# Side-chain changes in a minibinder against a Streptomyces isomerase

The starting design is a helical minibinder of 70 residues, modelled against an isomerase from Streptomyces. All structures and binding effects described here are predicted by computation, and none is measured.

Target sequence: MSDITTTVTQYLALWNETDADKRAAGIAELFAPDAPYIDPLAAVEGHEGFGAVVAGAQEQFKGLSFELHGTVDTHHNLARFQWGLVTAPGTEPVAIGFDVLVTGDDGRIKGVYGFLDKVPGA

Starting design: MSRREELIEENYEMYVKRLQKKGFSEEEAKEFIDSFLEENGLEPEDILVLGFVIPQFLKEADEKLKRLNQ

Modelled complex:
């Protein structure tokens, strides 16, 4: 049985998965069918919507990767965590975001709601 | 050259090519990118996260291109 911290780890790995078929399979395994994903740049629903957001991010941030920043704080079916956009594992992030991730009764992601904490320029 | 510096250059060249596909010359694209960064208070390394402001970047690029083609 996966706990919600494991789900967060798997979720972040999707952002770094460049193989489109593997990424699509992982999304289908991890997300509920109609789960919303919302951040400052996108508000989408469902597996294909989220997949497009990830693909777009990989195109916009060439060569960078996403990693957990700090720890995952959880209670019940709710997780909150920061992530970093990094040029190499463990280096200082060039951007930091904050997500709330919600799971359903079957352990699948029921929604992800994101904010940006550290961004360049203002 | 460090990995960070390599990525800065790679992303810069990616945006140059993206602007060239829109109709900018190489020099026009470089000037636009450099001016956009400066006018928005961004450092050269902030090219790495330009994607967070990509709608503004592309809108201003389209406006600039219209003026260049007049």
């Amino acid at each position: 049985m996966s706990d919600i911290t494991t789900t967060v780890t798997q979720y972040l790995a999707l952002w770094n998965e460049t193989d489109a078929d593997k990424r699509a399979a992982g999304i289908a395994e991890l997300f509920a069918p109609d789960a919303p994903y919302i951040d400052p740049l996108a508000a989408v629903e469902g597996h294909e919507g989220f997949g497009a957001v990830v693909a777009g991010a990989q195109e916009q941030f060439k060569g960078l990767s996403f990693e957990l920043h700090g720890t995952v704080d959880t209670h019940h079916n709710l997780a909150r965590f920061q992530w970093g956009l990094v040029t190499a594992p463990g280096t200082e992030p060039v951007a930091i975001g904050f997500d709330v991730l919600v799971t359903g009764d079957d352990g699948r992601i029921k929604g992800v709601y994101g904010f940006l904490d550290k961004v360049p320029g203002a | 050259m460090s990995r960070r510096e390599e990525l800065i250059e790679e992303n810069y060249e990616m945006y140059v090519k993206r602007l060239q596909k829109k109709g900018f010359s190489e020099e026009e694209a470089k000037e636009f990118i450099d001016s956009f960064l400066e006018e928005n208070g961004l450092e050269p390394e902030d090219i790495l996260v330009l994607g967070f402001v990509i709608p503004q970047f592309l809108k201003e690029a389209d406006e600039k291109l219209k003026r260049l083609n007049q």

The binder meets the target mainly through helices 1 and 3. On helix 1, Leu7 rests against target Gly63 and Thr87, while Asn11 lies along target Lys62 and hydrogen-bonds to its backbone. Binder Tyr15 and Arg18 both hydrogen-bond to target Gln60, the tyrosine through that residue's backbone.

On helix 3, binder Phe52 sits among target Phe61, Leu85, Ala95 and Leu116. Nearby, binder Leu48 touches target Leu64, Val49 touches Val94 and Pro120, and Ile54 touches Gln60. Target Pro120 also meets Asp46 of helix 3 and Leu42 in the preceding binder loop.

Each step makes one mutation in the working design, the best sequence so far, and is compared with it.

## Step 1: E31R

With E31R, computed binding goes up. The position lies on binder helix 2, and neither glutamate nor arginine keeps a steady contact with the target. Reversing the charge could alter the binder's own stability or its long-range electrostatics, but the contacts do not explain the gain. Arg31 enters the working design.

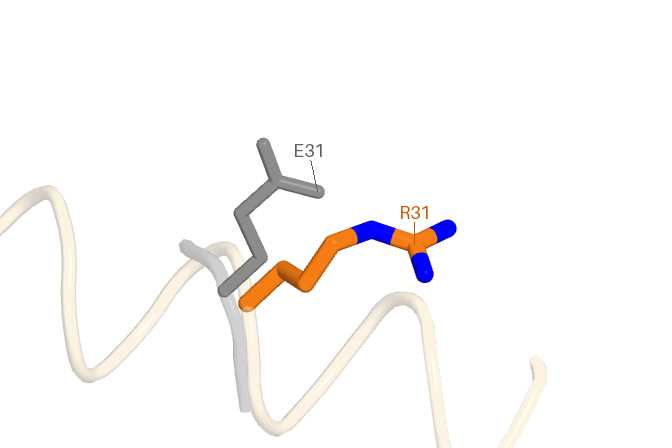
E31R, with no target residue close enough to draw; in the close-ups, the old side chain is gray, the new one orange and target residues blue. Dashes in these pictures mark polar contacts in a single prediction; only those that persist from model to model count as bonds in the text.

## Step 2: L7V

L7V, on helix 1, is inferior by the score. Valine reaches the same target residues as leucine: Gly63, Leu64 and Thr87. Elsewhere, binder Arg4 leaves target Thr87 and binder Leu48 picks up target Val94. Being shorter and branched at the β-carbon, valine may fill the site less well and support the helix less. Leu7 stays.

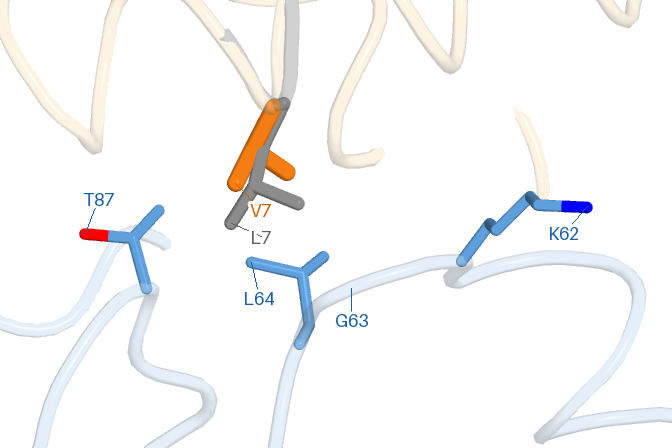
L7V beside target Lys62, Gly63, Leu64 and Thr87.

## Step 3: Y15H

The helix 1 mutation Y15H is expected to hurt badly. Tyrosine hydrogen-bonds to the backbone of target Gln60, whereas histidine only grazes that residue, probably because it is too short to reach the same partner. Binder Leu7 also slips off target Leu64. A new hydrogen bond from binder Arg4 to the backbone of target Glu92 does not compensate, and Tyr15 is kept.

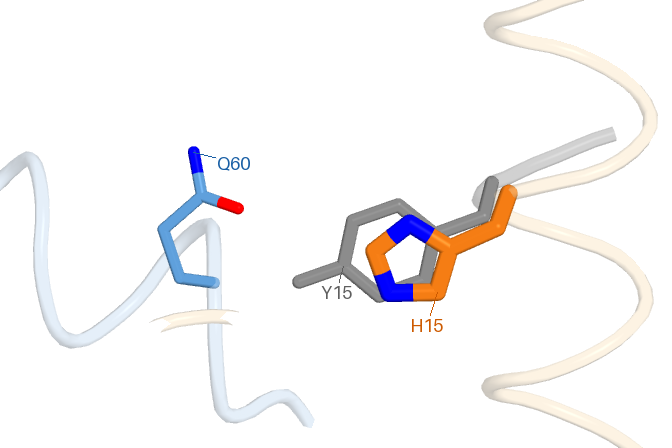
Y15H next to target Gln60.

## Step 4: D46Y

Computed binding falls sharply with D46Y on helix 3. Aspartate touches target Pro120, and tyrosine adds Val119. Binder Val49 also gains target Phe61, and the Arg4 bond to the Glu92 backbone appears again. On helix 1, however, Leu7 loses its packing against target Leu64, and Asn11 its packing against Lys62. The bulky ring may shift how the binder sits, trading one part of the interface for another. Asp46 remains.

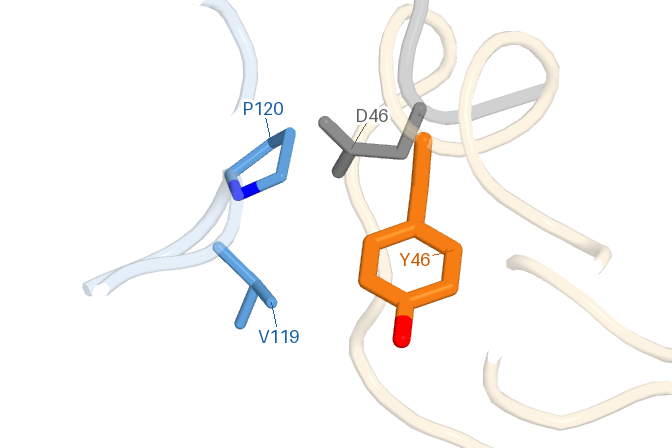
D46Y with target Val119 and Pro120.

## Step 5: P55K

Introducing P55K in helix 3 gives a design that is inferior by the score. Proline lies against target Leu41, which lysine hardly reaches. The surrounding contacts shift as in step 4, including both losses on helix 1, and binder Phe52 now touches Leu41. A compact, nonpolar ring plausibly suits this leucine better than a flexible, charged chain, and proline may also set the local shape of the helix. The working design keeps Pro55.

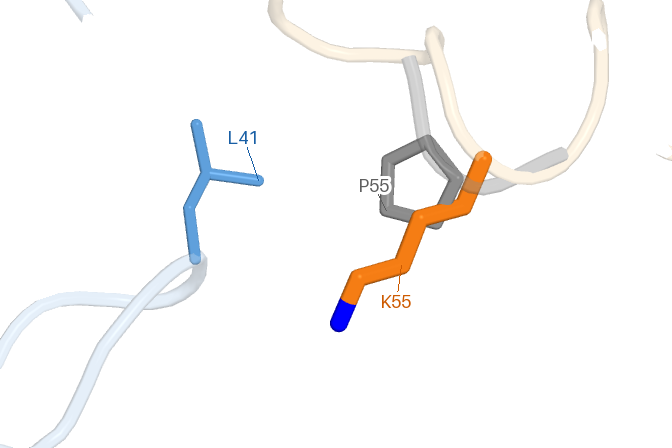
P55K near target Leu41.

## Step 6: F52L

F52L lowers computed binding. In the working design, this helix 3 phenylalanine contacts target Phe61, Trp83, Leu85, Ala95 and Leu116. Leucine keeps only Phe61 and Leu116, losing the others on the target's strands. Binder Arg4 and Leu7 also part from target Thr87 and Leu64, respectively. Leucine is hydrophobic but seems too small to fill the pocket, and Phe52 is retained.

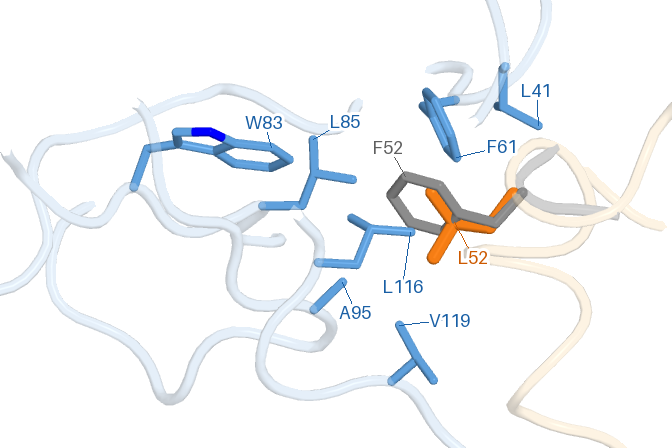
F52L among target Leu41, Phe61, Trp83, Leu85, Ala95, Leu116 and Val119.

## Step 7: M14L

On helix 1, M14L is expected to hurt. Methionine lies against target Gln60, while leucine contacts Lys62 instead. The unbranched, flexible methionine may fit along the glutamine in a way that leucine cannot, and the new contact appears to be a poor exchange. Met14 stays in place.

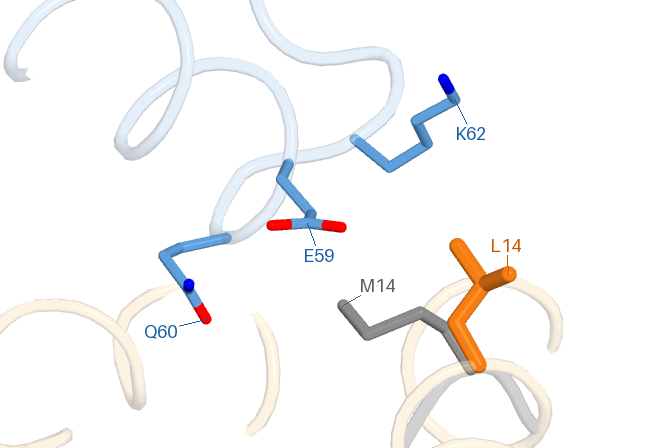
M14L alongside target Glu59, Gln60 and Lys62.

## Step 8: L7F

L7F is far inferior by the score. Leucine fits against target Gly63, Leu64 and Thr87, but with phenylalanine the prediction finds no reliable placement for the binder, so new contacts cannot be assigned. The ring may be too large for a site so close to the target backbone, although an uncertain model cannot establish this. Leu7 is kept.

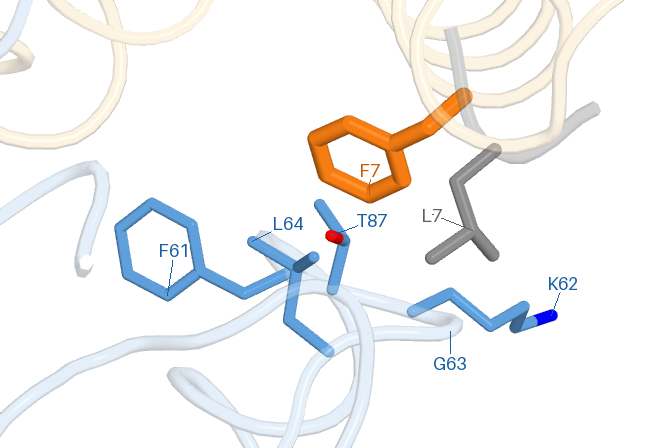
L7F with target Phe61, Lys62, Gly63, Leu64 and Thr87.

## Step 9: V49T

V49T, on helix 3, raises computed binding. Threonine has nearly the shape of valine and keeps its contacts with target Val94 and Pro120, while binder Glu10 comes to rest against target Lys62. Replacing a methyl group with a hydroxyl may suit a partly exposed position, though no new hydrogen bond to the target appears and the cause is uncertain. Thr49 joins Arg31 in the working design.

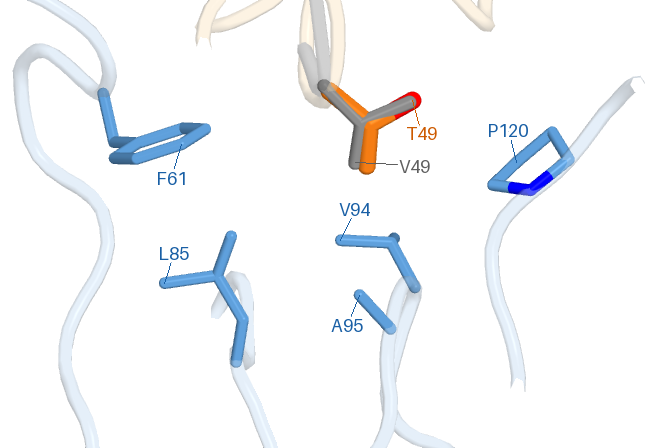
V49T surrounded by target Phe61, Leu85, Val94, Ala95 and Pro120.

## Step 10: I54N

Computed binding goes down with I54N. This helix 3 isoleucine presses against target Gln60, and asparagine makes only marginal contact. Binder Tyr15 loses its hydrogen bond to the Gln60 backbone, and Glu10 and Asn11 stop packing against target Lys62, although binder Arg18 gains a bond to the backbone of target Glu59. The nonpolar bulk of isoleucine probably helps hold this stretch of target in register with helix 1. Ile54 is retained.

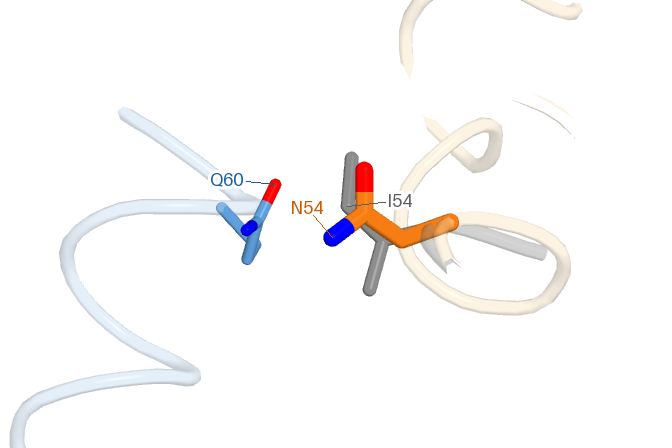
I54N beside target Gln60.

## Step 11: I8V

I8V leaves computed binding essentially unchanged. Neither side chain at this helix 1 position has a lasting contact with the target, and the loss of one carbon from a β-branched residue appears to be tolerated. The working design continues with Ile8.

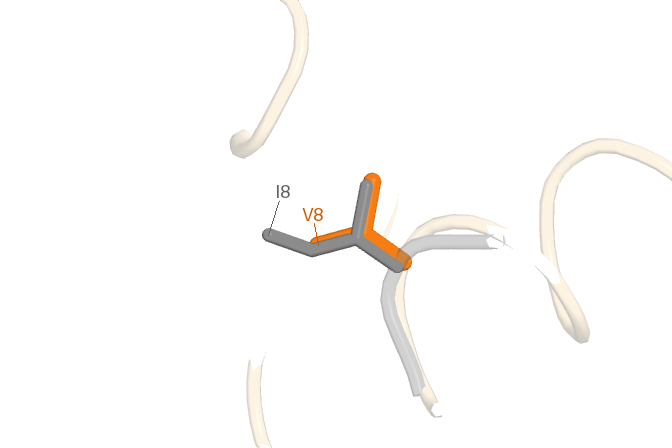
I8V, with no target residue near enough to be drawn.

## Step 12: L42M

The loop mutation L42M is expected neither to help nor to hurt. Leucine touches target Pro120, whereas methionine has no steady target partner. The contact between binder Glu10 and target Lys62 disappears too. Since losing both makes little difference, they probably contribute little. Leu42 is left as it is.

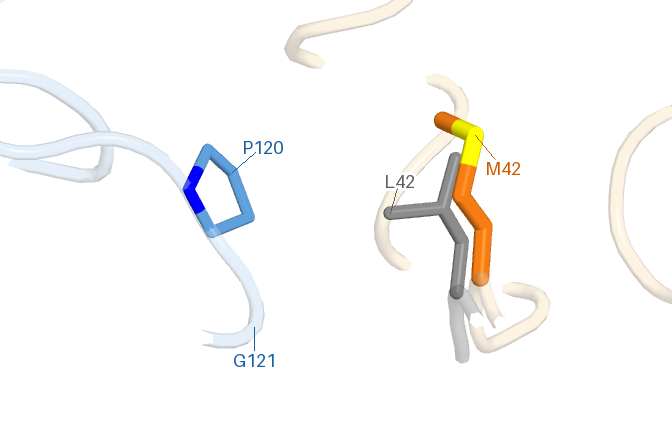
L42M near target Pro120 and Gly121.

## Step 13: T49L

By the score, T49L is inferior to the working design. Threonine contacts both target Val94 and Pro120, but leucine holds only Val94, and binder Phe52 loses its contact with target Val119. The longer side chain may push away the loop that carries Val119 and Pro120. Together with step 9, this suggests that position 49 favors a small, β-branched residue over added hydrophobic bulk. Thr49 stays.

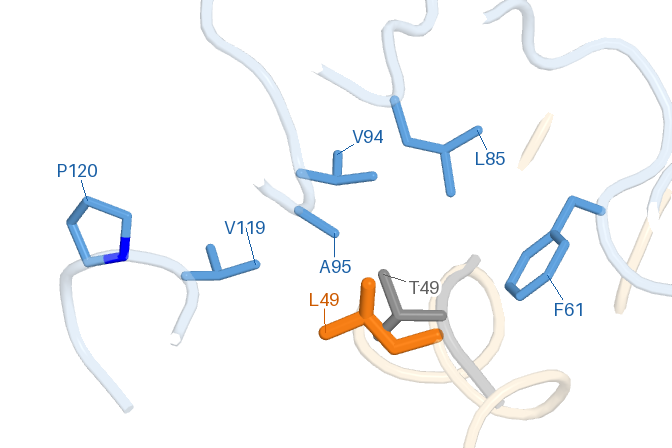
T49L among target Phe61, Leu85, Val94, Ala95, Val119 and Pro120.

## Step 14: F52W

F52W brings a large drop in computed binding. Tryptophan keeps target Phe61, Trp83, Ala95 and Leu116, but exchanges Leu85 and Val119 for Leu41 and Pro120. Binder Glu10 also leaves target Lys62. The larger indole apparently cannot sit where the phenyl ring does. With the leucine result from step 6, this points to a pocket that is selective for size and shape. Phe52 remains.

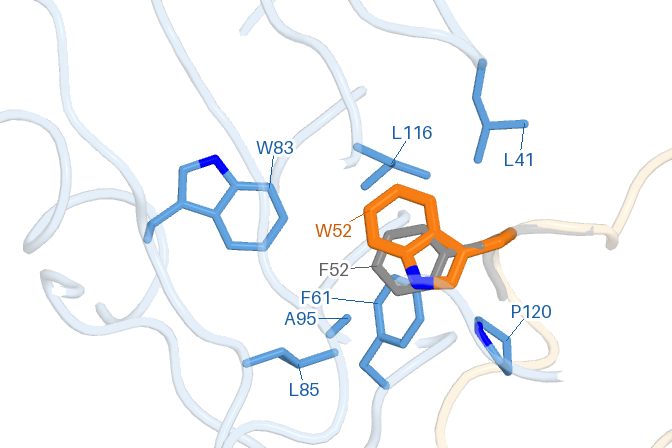
F52W within target Leu41, Phe61, Trp83, Leu85, Ala95, Leu116 and Pro120.

## Step 15: V53Y

V53Y, on helix 3, is expected to help. Valine has no steady contact with the target, while tyrosine reaches across to hydrogen-bond with the backbone of target Pro120. This new bond is the likely source of the gain, which comes despite the loss of the contact between binder Glu10 and target Lys62. Like Tyr15, the residue offers a long, fairly rigid side chain with a polar tip to a target backbone. Tyr53 is carried forward with Arg31 and Thr49.

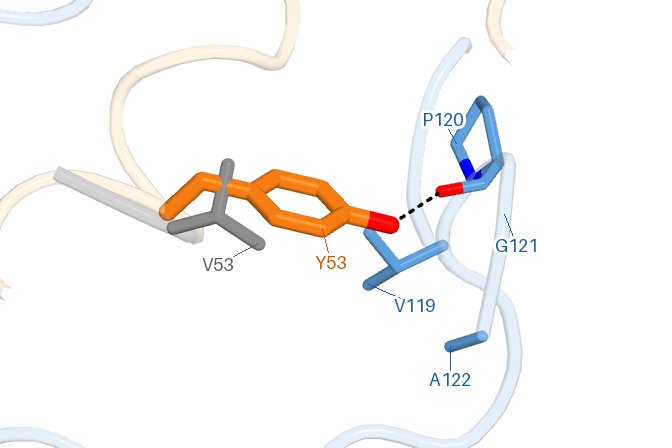
V53Y next to target Val119, Pro120, Gly121 and Ala122.

## Step 16: K64E

K64E is about level with the working design by the score. The position is on binder helix 3, and neither lysine nor glutamate engages the target consistently. Unlike the charge reversal at position 31, this one has no evident effect, so the binder keeps Lys64.

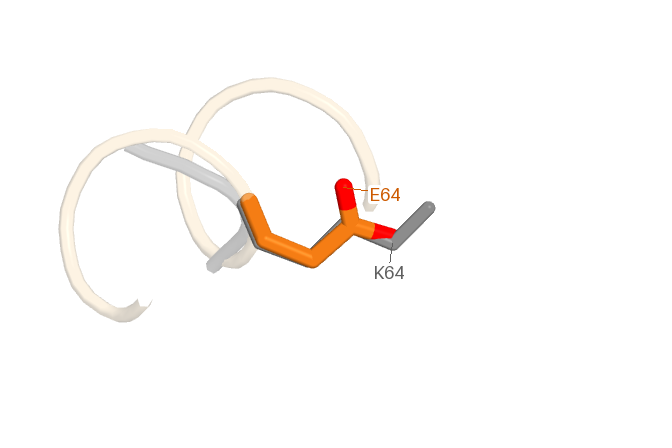
K64E, with no target residue within drawing range.

## Step 17: R4D

Computed binding holds steady with R4D on helix 1. Arginine rests against target Thr87, and aspartate keeps that contact while adding a hydrogen bond. Binder Arg3 also forms hydrogen bonds to the backbones of target Gly63 and Thr87. These additions yield no net benefit, perhaps because polar groups at the rim of an interface are already well satisfied by water. Arg4 is kept.

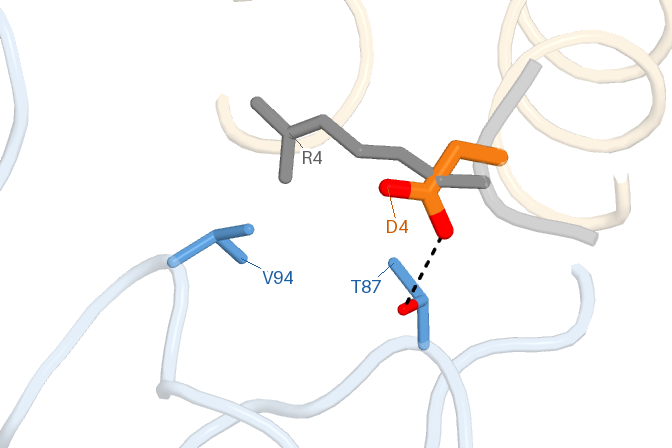
R4D with target Thr87 and Val94.

## Step 18: L7F

L7F, now made in the design carrying Thr49 and Tyr53, is again expected to hurt severely. This time the model places phenylalanine against target Gly63, Leu64 and Thr87, the same partners that leucine has, so the contacts alone do not account for the loss. A poor fit of the rigid ring is a reasonable inference. Both smaller and larger replacements fare worse than Leu7, which stays.

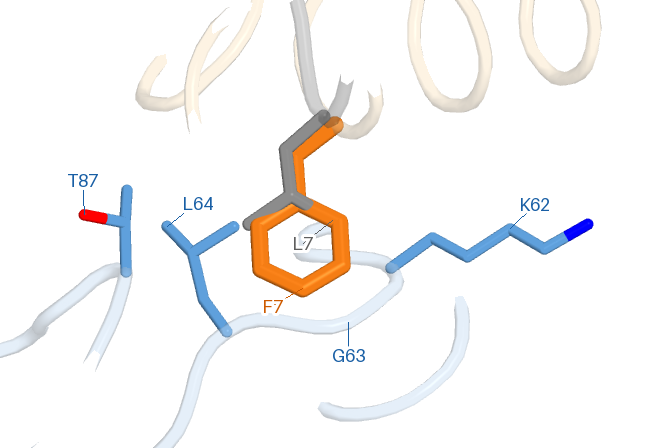
L7F against target Lys62, Gly63, Leu64 and Thr87.

## Step 19: F52I

With F52I, computed binding goes down steeply. Phenylalanine contacts target Phe61, Trp83, Leu85, Ala95, Leu116 and Val119, whereas isoleucine keeps no steady contact with the target at all. A short, β-branched side chain seems unable to anchor the binder in this pocket, fitting even less well than leucine. Phe52 is retained.

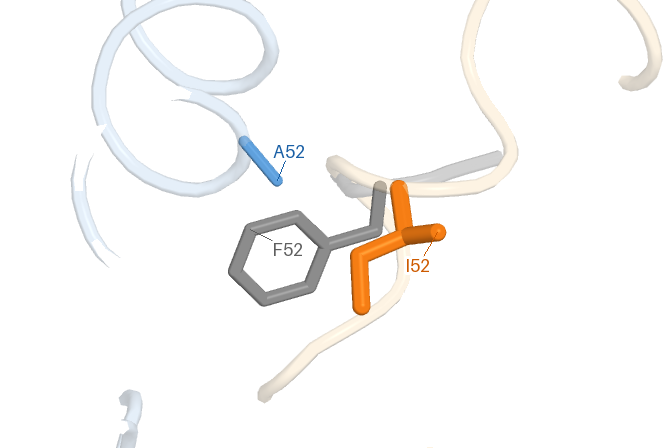
F52I, with the previous binder overlaid on the new pose and target Ala52 drawn.

## The resulting design

The best design carries E31R, V49T and V53Y. It is far superior to the starting design by the score, and its interface is predicted with confidence.

Final sequence: MSRREELIEENYEMYVKRLQKKGFSEEEAKRFIDSFLEENGLEPEDILTLGFYIPQFLKEADEKLKRLNQ

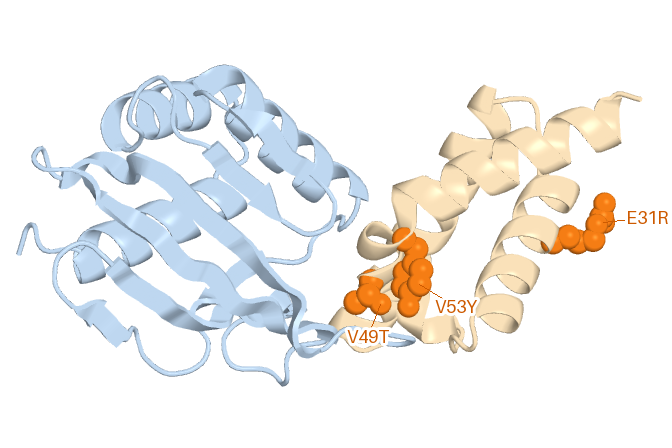
The whole final complex, with the target in pale blue, the binder in pale orange and the side chains that differ from the start as orange spheres.

## What the target wants from a binder

The predictions favor phenylalanine at binder position 52, filling the hydrophobic pocket formed by target Phe61, Trp83, Leu85, Ala95, Leu116 and Val119. Leucine, isoleucine and tryptophan all lower computed binding there. A second shape-sensitive contact, against target Gly63, Leu64 and Thr87, prefers leucine at position 7 to valine or phenylalanine.

Backbone hydrogen bonds flank this core. Binder Tyr15 reaches target Gln60 and Tyr53 reaches Pro120, and each is favored over the shorter residue tested. Binder Asn11 bonds to the Lys62 backbone, though it is not itself varied. The models also favor nonpolar support from binder Met14 and Ile54 against target Gln60, and from Pro55 against target Leu41.

Beside target Pro120, the predictions prefer compact residues at positions 46 and 49, namely aspartate and threonine. Arginine is favored over glutamate at position 31 for reasons the interface does not reveal, while positions 4, 8, 42 and 64 tolerate the substitutions tested. The changes to avoid, by these predictions, are resizing the side chains at 7 and 52, shortening Tyr15, adding bulk at 46 or 49, and placing polar residues at 54 or 55.